Researcher: The target is the excreted virulence factor EspC (type VII ESX diderm) from Streptomyces sp. Ag109_O5-10.

Target sequence: MDMSSREIRMPLGEIVAVLQDLNEFVVSLDRLGSRQAAGTADEHTVVKFIADWDVARRLARARHVISVALDAQLSEEDNAEIDALCDQGHFYGTDGATSPSTDQSG

Starting nanobody, numbered sequentially along the chain: QVQLVESGGGLVQPGGSLRLSCAASGFRLRRYDNYWVRQAPGKGPEWLSHMEAYSGTTKYTDSVKGRFTISRDNAKNTLYLQMNSLKPDDTAVYYCVAAVPYDFDIAYWGQGTQVTVSS

In silico complex, binder last:
């Protein structure tokens, strides 16, 4: 499937809701990074942010909004191809997992 | 449309085995947290087994750990529960659930399949 030529339609309200969440997380993480450099935050502050801003649930809902659109508008074969691309991620927290900067895929 | 359909239930003697299947249509199971849940007479629902969205990491409640195995065939879009060493206390209606991680308000449920463990 040629990803660059395919279009998926989503209600504008859903797109705006996802954008609002992503913007809030990006801005908040940037400010936390500045506080860490200034010595007014640490790793516990980031963990508290993730919990208090309900970041995990809001990201899971954002992913779900995209998934519903893909399920409704693409074939099973195309969706399987997308899942295979998503499986190429660098997932934190598993033994042997590497950050993107140390990936040696070839 | 979106649907989950369980099958494979039935009557089995204690110590026996059954394999439950849950076929999904209209969405991909691997994109959701998958669960097997049972409802026994006179008891509240018991969430037995969990397979995490995408990663496929599995977890089990203590009452079934070592006896039940959750698995998924992504090509067939079907979730399985292999049940071994069945006991009368395992008698229940078994449900397949697919839910958005961290948000059970967005979940799909099957209609359930009866498992009866009796002499």
């Amino acid at each position: 499937m040629d990803m660059s030529s395919r279009e998926i339609r989503m209600p504008l309200g859903e797109i705006v809701a996802v954008l609002q969440d992503l913007n809030e997380f990006v801005v908040s993480l940037d400010r936390l990074g500045s506080r860490q450099a200034a010595g007014t935050a640490d790793e516990h502050t980031v963990v508290k942010f993730i919990a208090d801003w309900d970041v995990a649930r809001r990201l899971a809902r954002a992913r779900h909004v995209i998934s519903v659109a893909l399920d409704a508008q693409l074939s099973e074969e195309d969706n399987a191809e997308i899942d295979a691309l998503c499986d190429q991620g660098h997932f934190y927290g598993t033994d042997g997992a590497t950050s993107p900067s140390t990936d040696q895929s070839g | 449309q979106v649907q989950l359909v369980e099958s494979g239930g039935g009557l089995v003697q204690p110590g026996g085995s059954l394999r439950l299947s849950c076929a999904a249509s209209g969405f991909r199971l691997r994109r959701y947290d998958n669960y097997w849940v049972r409802q026994a007479p006179g008891k509240g629902p018991e969430w037995l087994s969990h397979m995490e969205a995408y990663s496929g990491t599995t977890k089990y409640t203590d009452s079934v750990k070592g006896r039940f195995t959750i698995s998924r065939d992504n090509a067939k879009n079907t979730l399985y529960l292999q049940m071994n060493s069945l006991k009368p206390d395992d008698t229940a209606v078994y449900y397949c659930v697919a839910a958005v991680p961290y948000d059970f308000d967005i979940a799909y449920w099957g209609q359930g399949t009866q498992v009866t463990v009796s002499s």

Modeller: All structures and outcomes here come from comparing computed predictions, and none is measured.

Researcher: What does F27S + R30D + Y32L + D103W do to the binder?

Modeller: It is predicted to be strongly deleterious, with no reliable pose. Originally, in CDR1, R30 pairs with target D83 and D87 and Y32 hydrogen-bonds to target H64, while D103 in CDR3 pairs with target R57 and R61. D30 could repel those aspartates, but no edit is isolated.

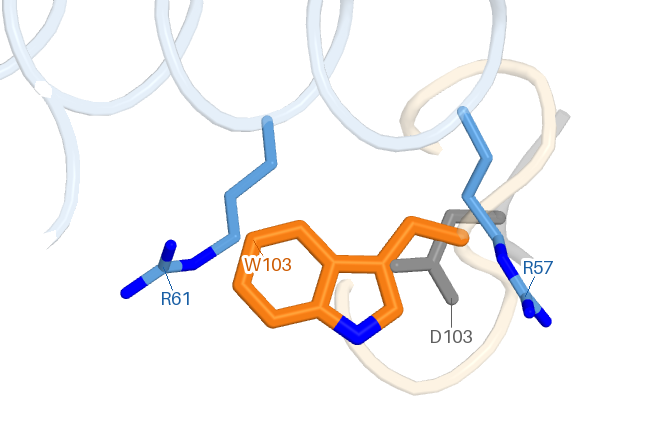
D103W beside target R57 and R61, with the old side chain gray, the new one orange and target residues blue. In every panel, a dashed line is a polar contact in that particular model; only those that persist from model to model count as bonds in the text.

Researcher: And F27Y alone?

Modeller: The predicted effect is deleterious. Either ring only grazes target D71, but binder R28, R31 and V100 lose contacts with target A80, the N79 backbone and A60, respectively. The added hydroxyl may unsettle CDR1.

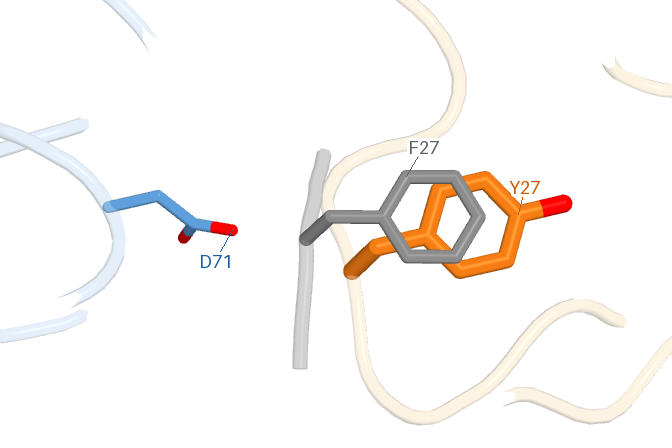
F27Y near target D71.

Researcher: What about R28Q, next door?

Modeller: That is predicted to be deleterious. R28 rests against target N79 and A80 and forms a salt bridge with D83, whereas glutamine only brushes D71, E76 and N79. This acidic patch seems to favor a long, positive side chain.

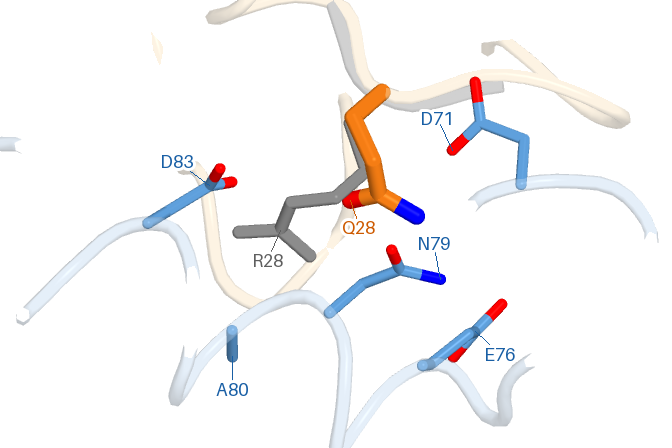
R28Q with target D71, E76, N79, A80 and D83.

Researcher: How does R31D fare?

Modeller: It comes out as strongly deleterious, and the predicted pose is unreliable. R31 in CDR1 bridges target D71 and D83 and hydrogen-bonds to N79. An aspartate there would probably turn attraction into repulsion.

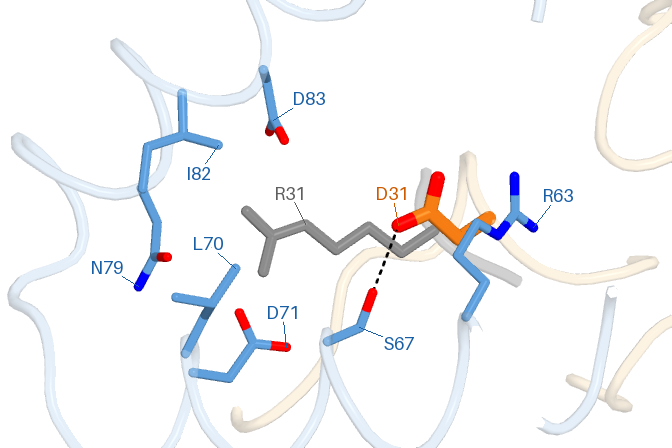
R31D with target S67, D71, N79 and D83.

Researcher: What happens with Y54N, in CDR2?

Modeller: The prediction is roughly neutral. Tyrosine lies against target R63, and asparagine hydrogen-bonds to it instead. Binder R30 loses its salt bridge to target D83, and R31 some contact with target N79. The ring appears dispensable, but the starting nanobody remains the best design so far.

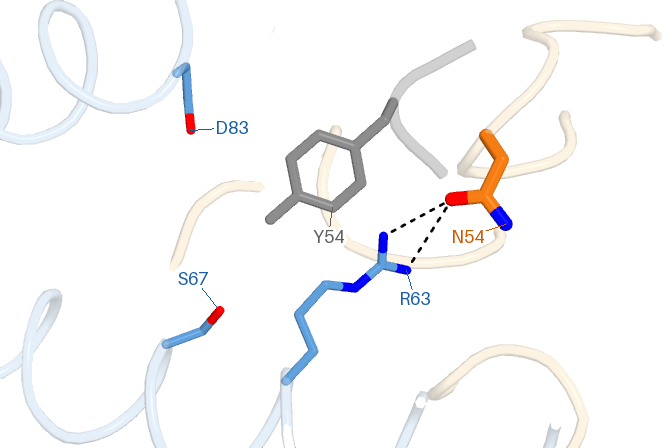
Y54N with target R63, S67 and D83.

Researcher: And R28S + R31T + Y32K + D103T?

Modeller: Together they are predicted to be strongly deleterious, leaving no dependable pose. They remove charges facing target D71 and D83 at one end and R57 and R61 at the other, plus the tyrosine against target H64. The combined loss may be too much.

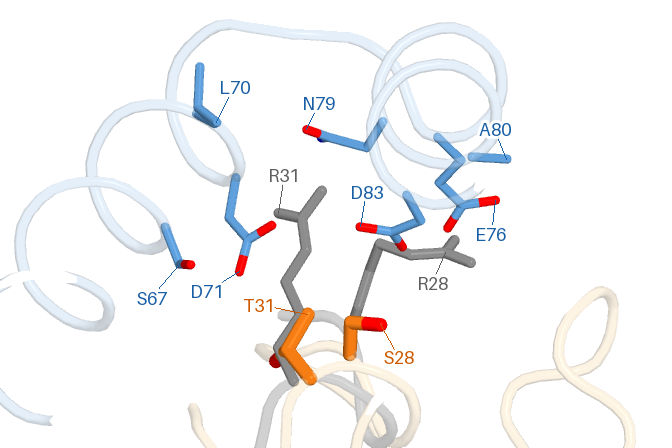
R31T and R28S with target D71, E76, N79 and D83.

Researcher: What of G26W + F27D + Y54S + V100I?

Modeller: The set is predicted to be strongly deleterious, with no trustworthy placement. G26 and F27 hardly reach target D71, Y54 meets target R63, and V100 in CDR3 sits against target A60 and H64. A distorted CDR1 or crowding at position 100 is plausible, but the contacts cannot decide.

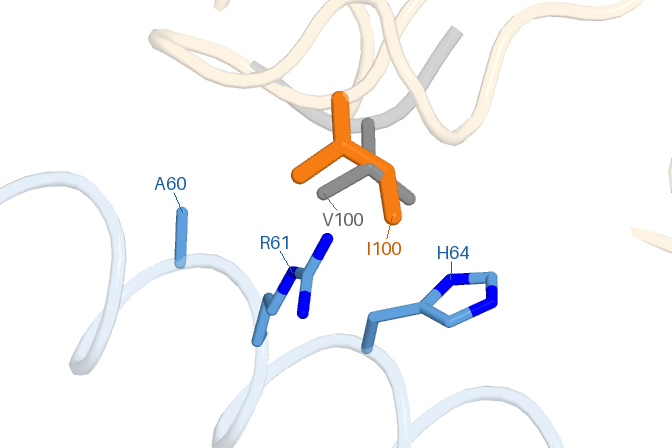
V100I with target A60, R61 and H64.

Researcher: What does Y54R do?

Modeller: It is predicted to be beneficial. Where tyrosine leans on target R63, arginine reaches a salt bridge with target D83, which apparently outweighs the like charge of R63 nearby. With R54, this becomes the best design so far.

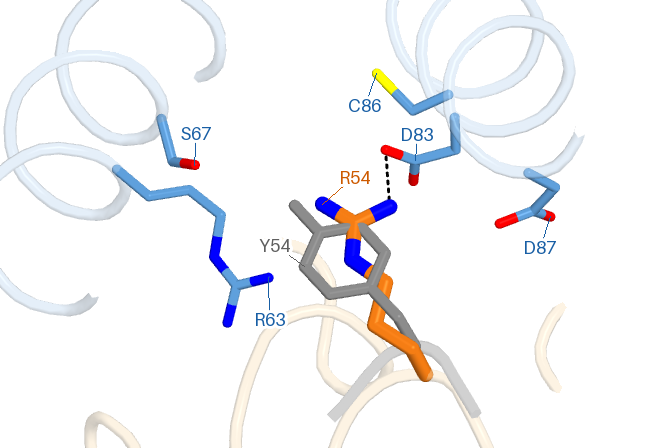
Y54R with target R63, D83 and D87.

Researcher: On that background, what about R31L + Y102R + D103P + I106V?

Modeller: The predicted outcome is strongly deleterious, and the pose shifts. L31 trades the salt bridges to target D71 and D83 for contact with H64, S67, V68 and D71. In CDR3, R102 loses tyrosine's packing against target A56 and R57, P103 touches R61 without a salt bridge, and V106 lets go of R61 and H64. A weaker CDR3 hold may contribute.

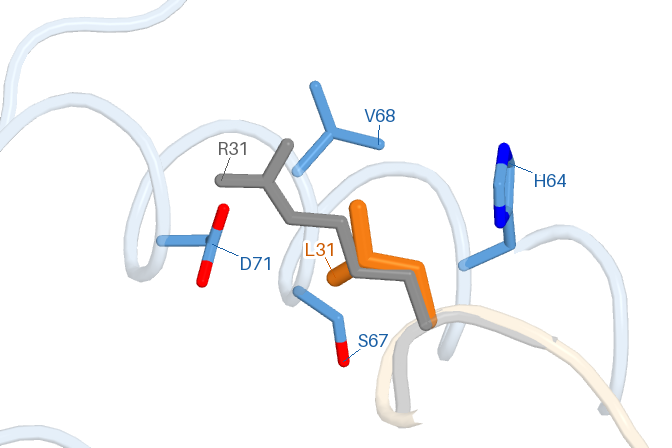
R31L with target H64, S67, V68 and D71, the old binder laid onto the new pose.

Researcher: And G26V + F27D + P101A + Y102A?

Modeller: These are predicted to be deleterious. Positions 26 and 27 lose their faint contact with target D71. A101 meets target R57, where proline skims A60 and R63, but A102 gives up the ring's contact with A56 and R57. The pose moves, drawing binder R28 toward target D71 and E76. No single edit can be blamed.

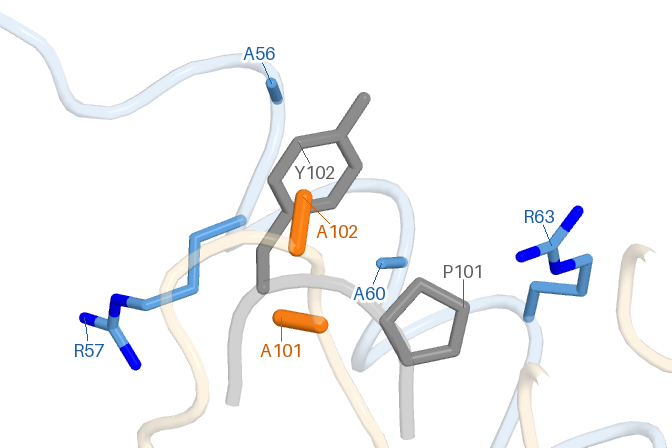
P101A and Y102A with target A56, R57, A60 and R63.

Researcher: How about R31T + R54K + Y102W + Y108H?

Modeller: That design is predicted to be deleterious. In a shifted pose, T31 settles against target S67, V68 and D71 without arginine's salt bridges, and H108 loses a light touch on target H64 and V68. Yet K54 still pairs with target D83, and W102 covers target A56, R57 and now A60, so the cause is unclear.

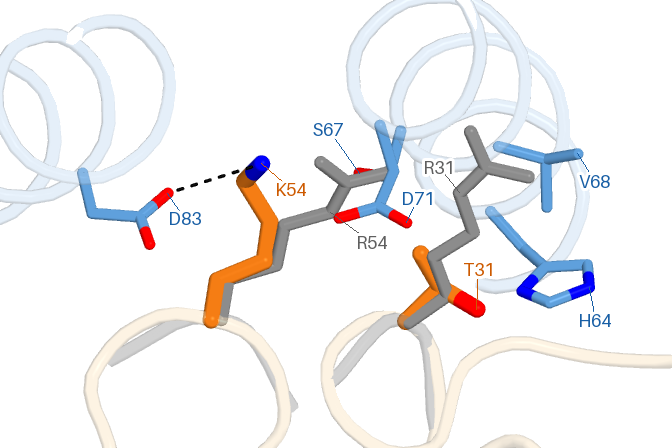
R31T and R54K with target S67, V68, D71 and D83, the old binder laid onto the new pose.

Researcher: What comes of R30K + Y32F + Y102G + I106D?

Modeller: A strongly deleterious prediction, without a credible pose. K30 keeps the charge that faces target D83 and D87, but F32 lacks the hydroxyl for bonding to target H64, and CDR3 loses side chains that cover target A56, R57, R61 and H64. Their shares cannot be separated.

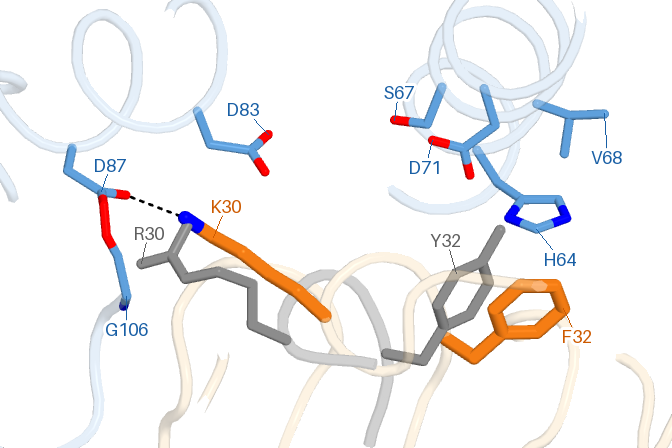
R30K and Y32F with target H64, D83 and D87.

Researcher: And R30I by itself?

Modeller: It is predicted to be deleterious. Isoleucine still touches target D83 but cannot form salt bridges with it or D87. Binder R54 picks up target D87, apparently without compensating, which suggests that position 30 needs charge as well as bulk.

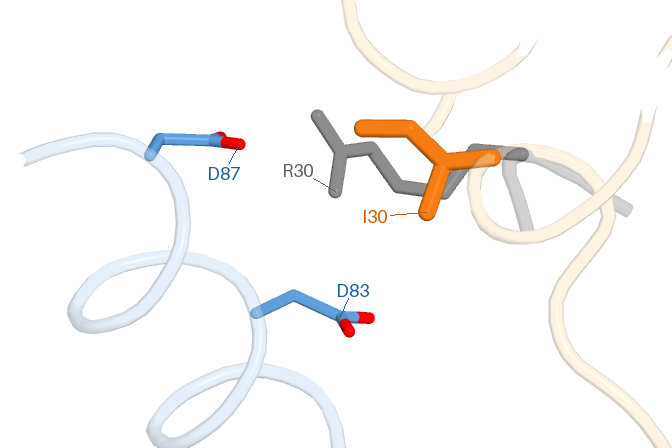
R30I with target D83 and D87.

Researcher: What about Y32M?

Modeller: The edit is predicted to be beneficial. Methionine stays against target H64 without tyrosine's hydrogen bond, and binder R28 loses some packing against target D83. The contacts don't explain the gain, though a flexible side chain may fit more easily. M32 joins R54 in the best design so far.

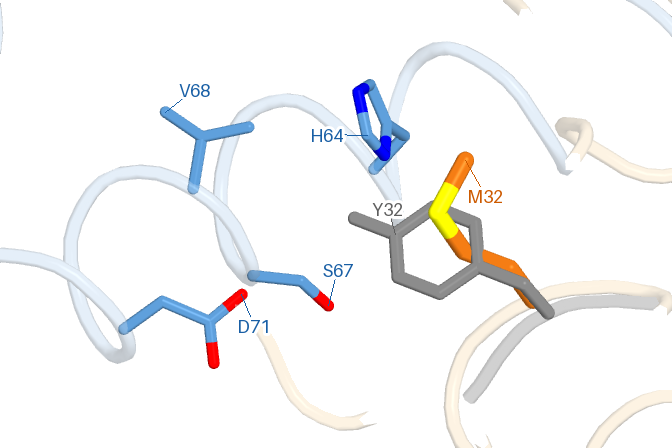
Y32M with target H64, S67 and V68.

Researcher: Then R31S + T57L + D103W + I106D?

Modeller: The combination is predicted to be beneficial, and all its edits are carried forward. The pose shifts, and S31 gives up salt bridges to target D71 and D83 to sit against S67 and V68, hydrogen-bonding to S67 and H64. Binder R28 now pairs with target D71 and E76. Binder L57 in CDR2 reaches target F91, where threonine has no steady contact. W103 replaces salt bridges with packing along target R57 and R61 and a hydrogen bond to the R57 backbone. D106 loses isoleucine's contacts. New packing and hydrogen bonds may repay the lost charge pairs, but no edit earns the credit alone.

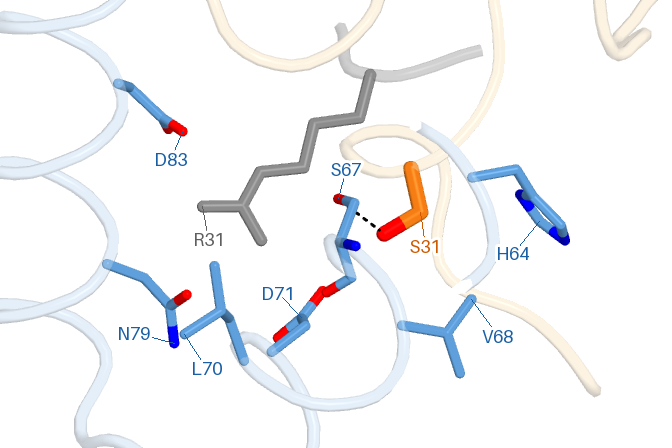
R31S with target H64, S67, V68, D71 and D83.

Researcher: What does R30G do now?

Modeller: It is predicted to be strongly deleterious. In this pose R30 pairs with target D71, E76 and D83, and glycine holds none of them. Binder R28 takes up target D83, but S31 loses its hydrogen bonds to target S67. R30 seems to anchor the loop.

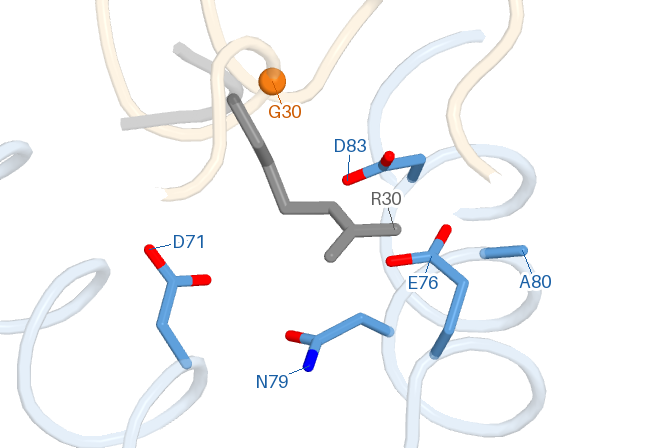
R30G with target D71, E76, N79 and D83.

Researcher: And R30S + E52D + S55Y + Y102S?

Modeller: The prediction is strongly deleterious, with the pose uncertain. Besides removing R30's charge, the edits shorten E52, which pairs with target R63, enlarge S55 against target C86 and D87, and strip the ring from beside target A56 and R57. Losing R30 could suffice, judging by R30G.

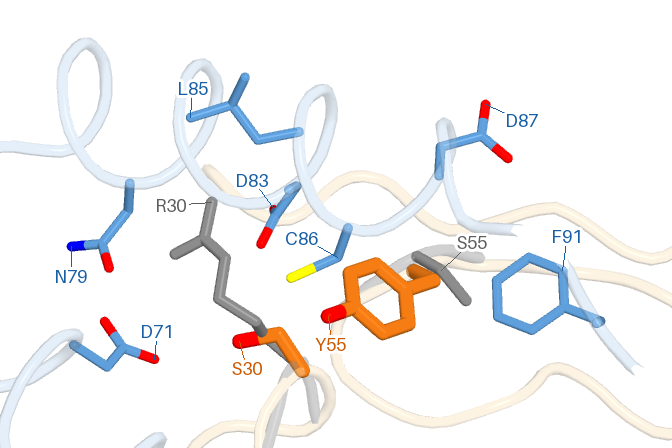
R30S and S55Y with target D71, D83, C86 and D87, the variant laid onto the earlier design's pose.

Researcher: Which design is best overall?

Modeller: The one with R31S + Y32M + Y54R + T57L + D103W + I106D. It is predicted to be far better than the start, with a confidently modelled interface.

Its sequence: QVQLVESGGGLVQPGGSLRLSCAASGFRLRSMDNYWVRQAPGKGPEWLSHMEARSGLTKYTDSVKGRFTISRDNAKNTLYLQMNSLKPDDTAVYYCVAAVPYWFDDAYWGQGTQVTVSS

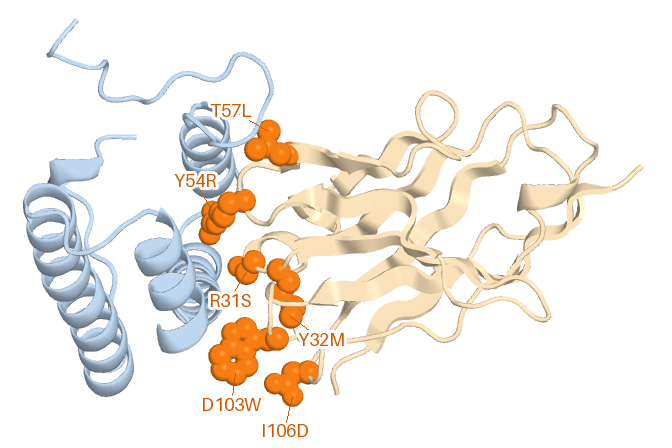
The final complex, with the target pale blue, the binder pale orange and side chains that differ from the start as orange spheres.

Researcher: What does this target want from a binder?

Modeller: The predictions favor arginines at binder positions 28, 30 and 54, facing the acidic helical patch of target D71, E76 and D83. Single edits support each. Around target H64, S67 and V68, they favor methionine at 32 and, in combination, a small hydrogen-bonding serine at 31.

The favored design also sets acidic D33 and E52 against target R63, and L57 against target F91. Its V100, P101 and aromatic Y102 and W103 cover the target helix from A56 to H64, though none of these is isolated by a single edit.

The predictions argue against removing the charge at 28 or 30, putting an acid at 31, or swapping F27 for tyrosine. Replacing Y102 appears only in poorer designs, always alongside other edits. W103 and D106 occur in both poorer designs and the best, so their predicted value needs judging alongside the edits that accompany them.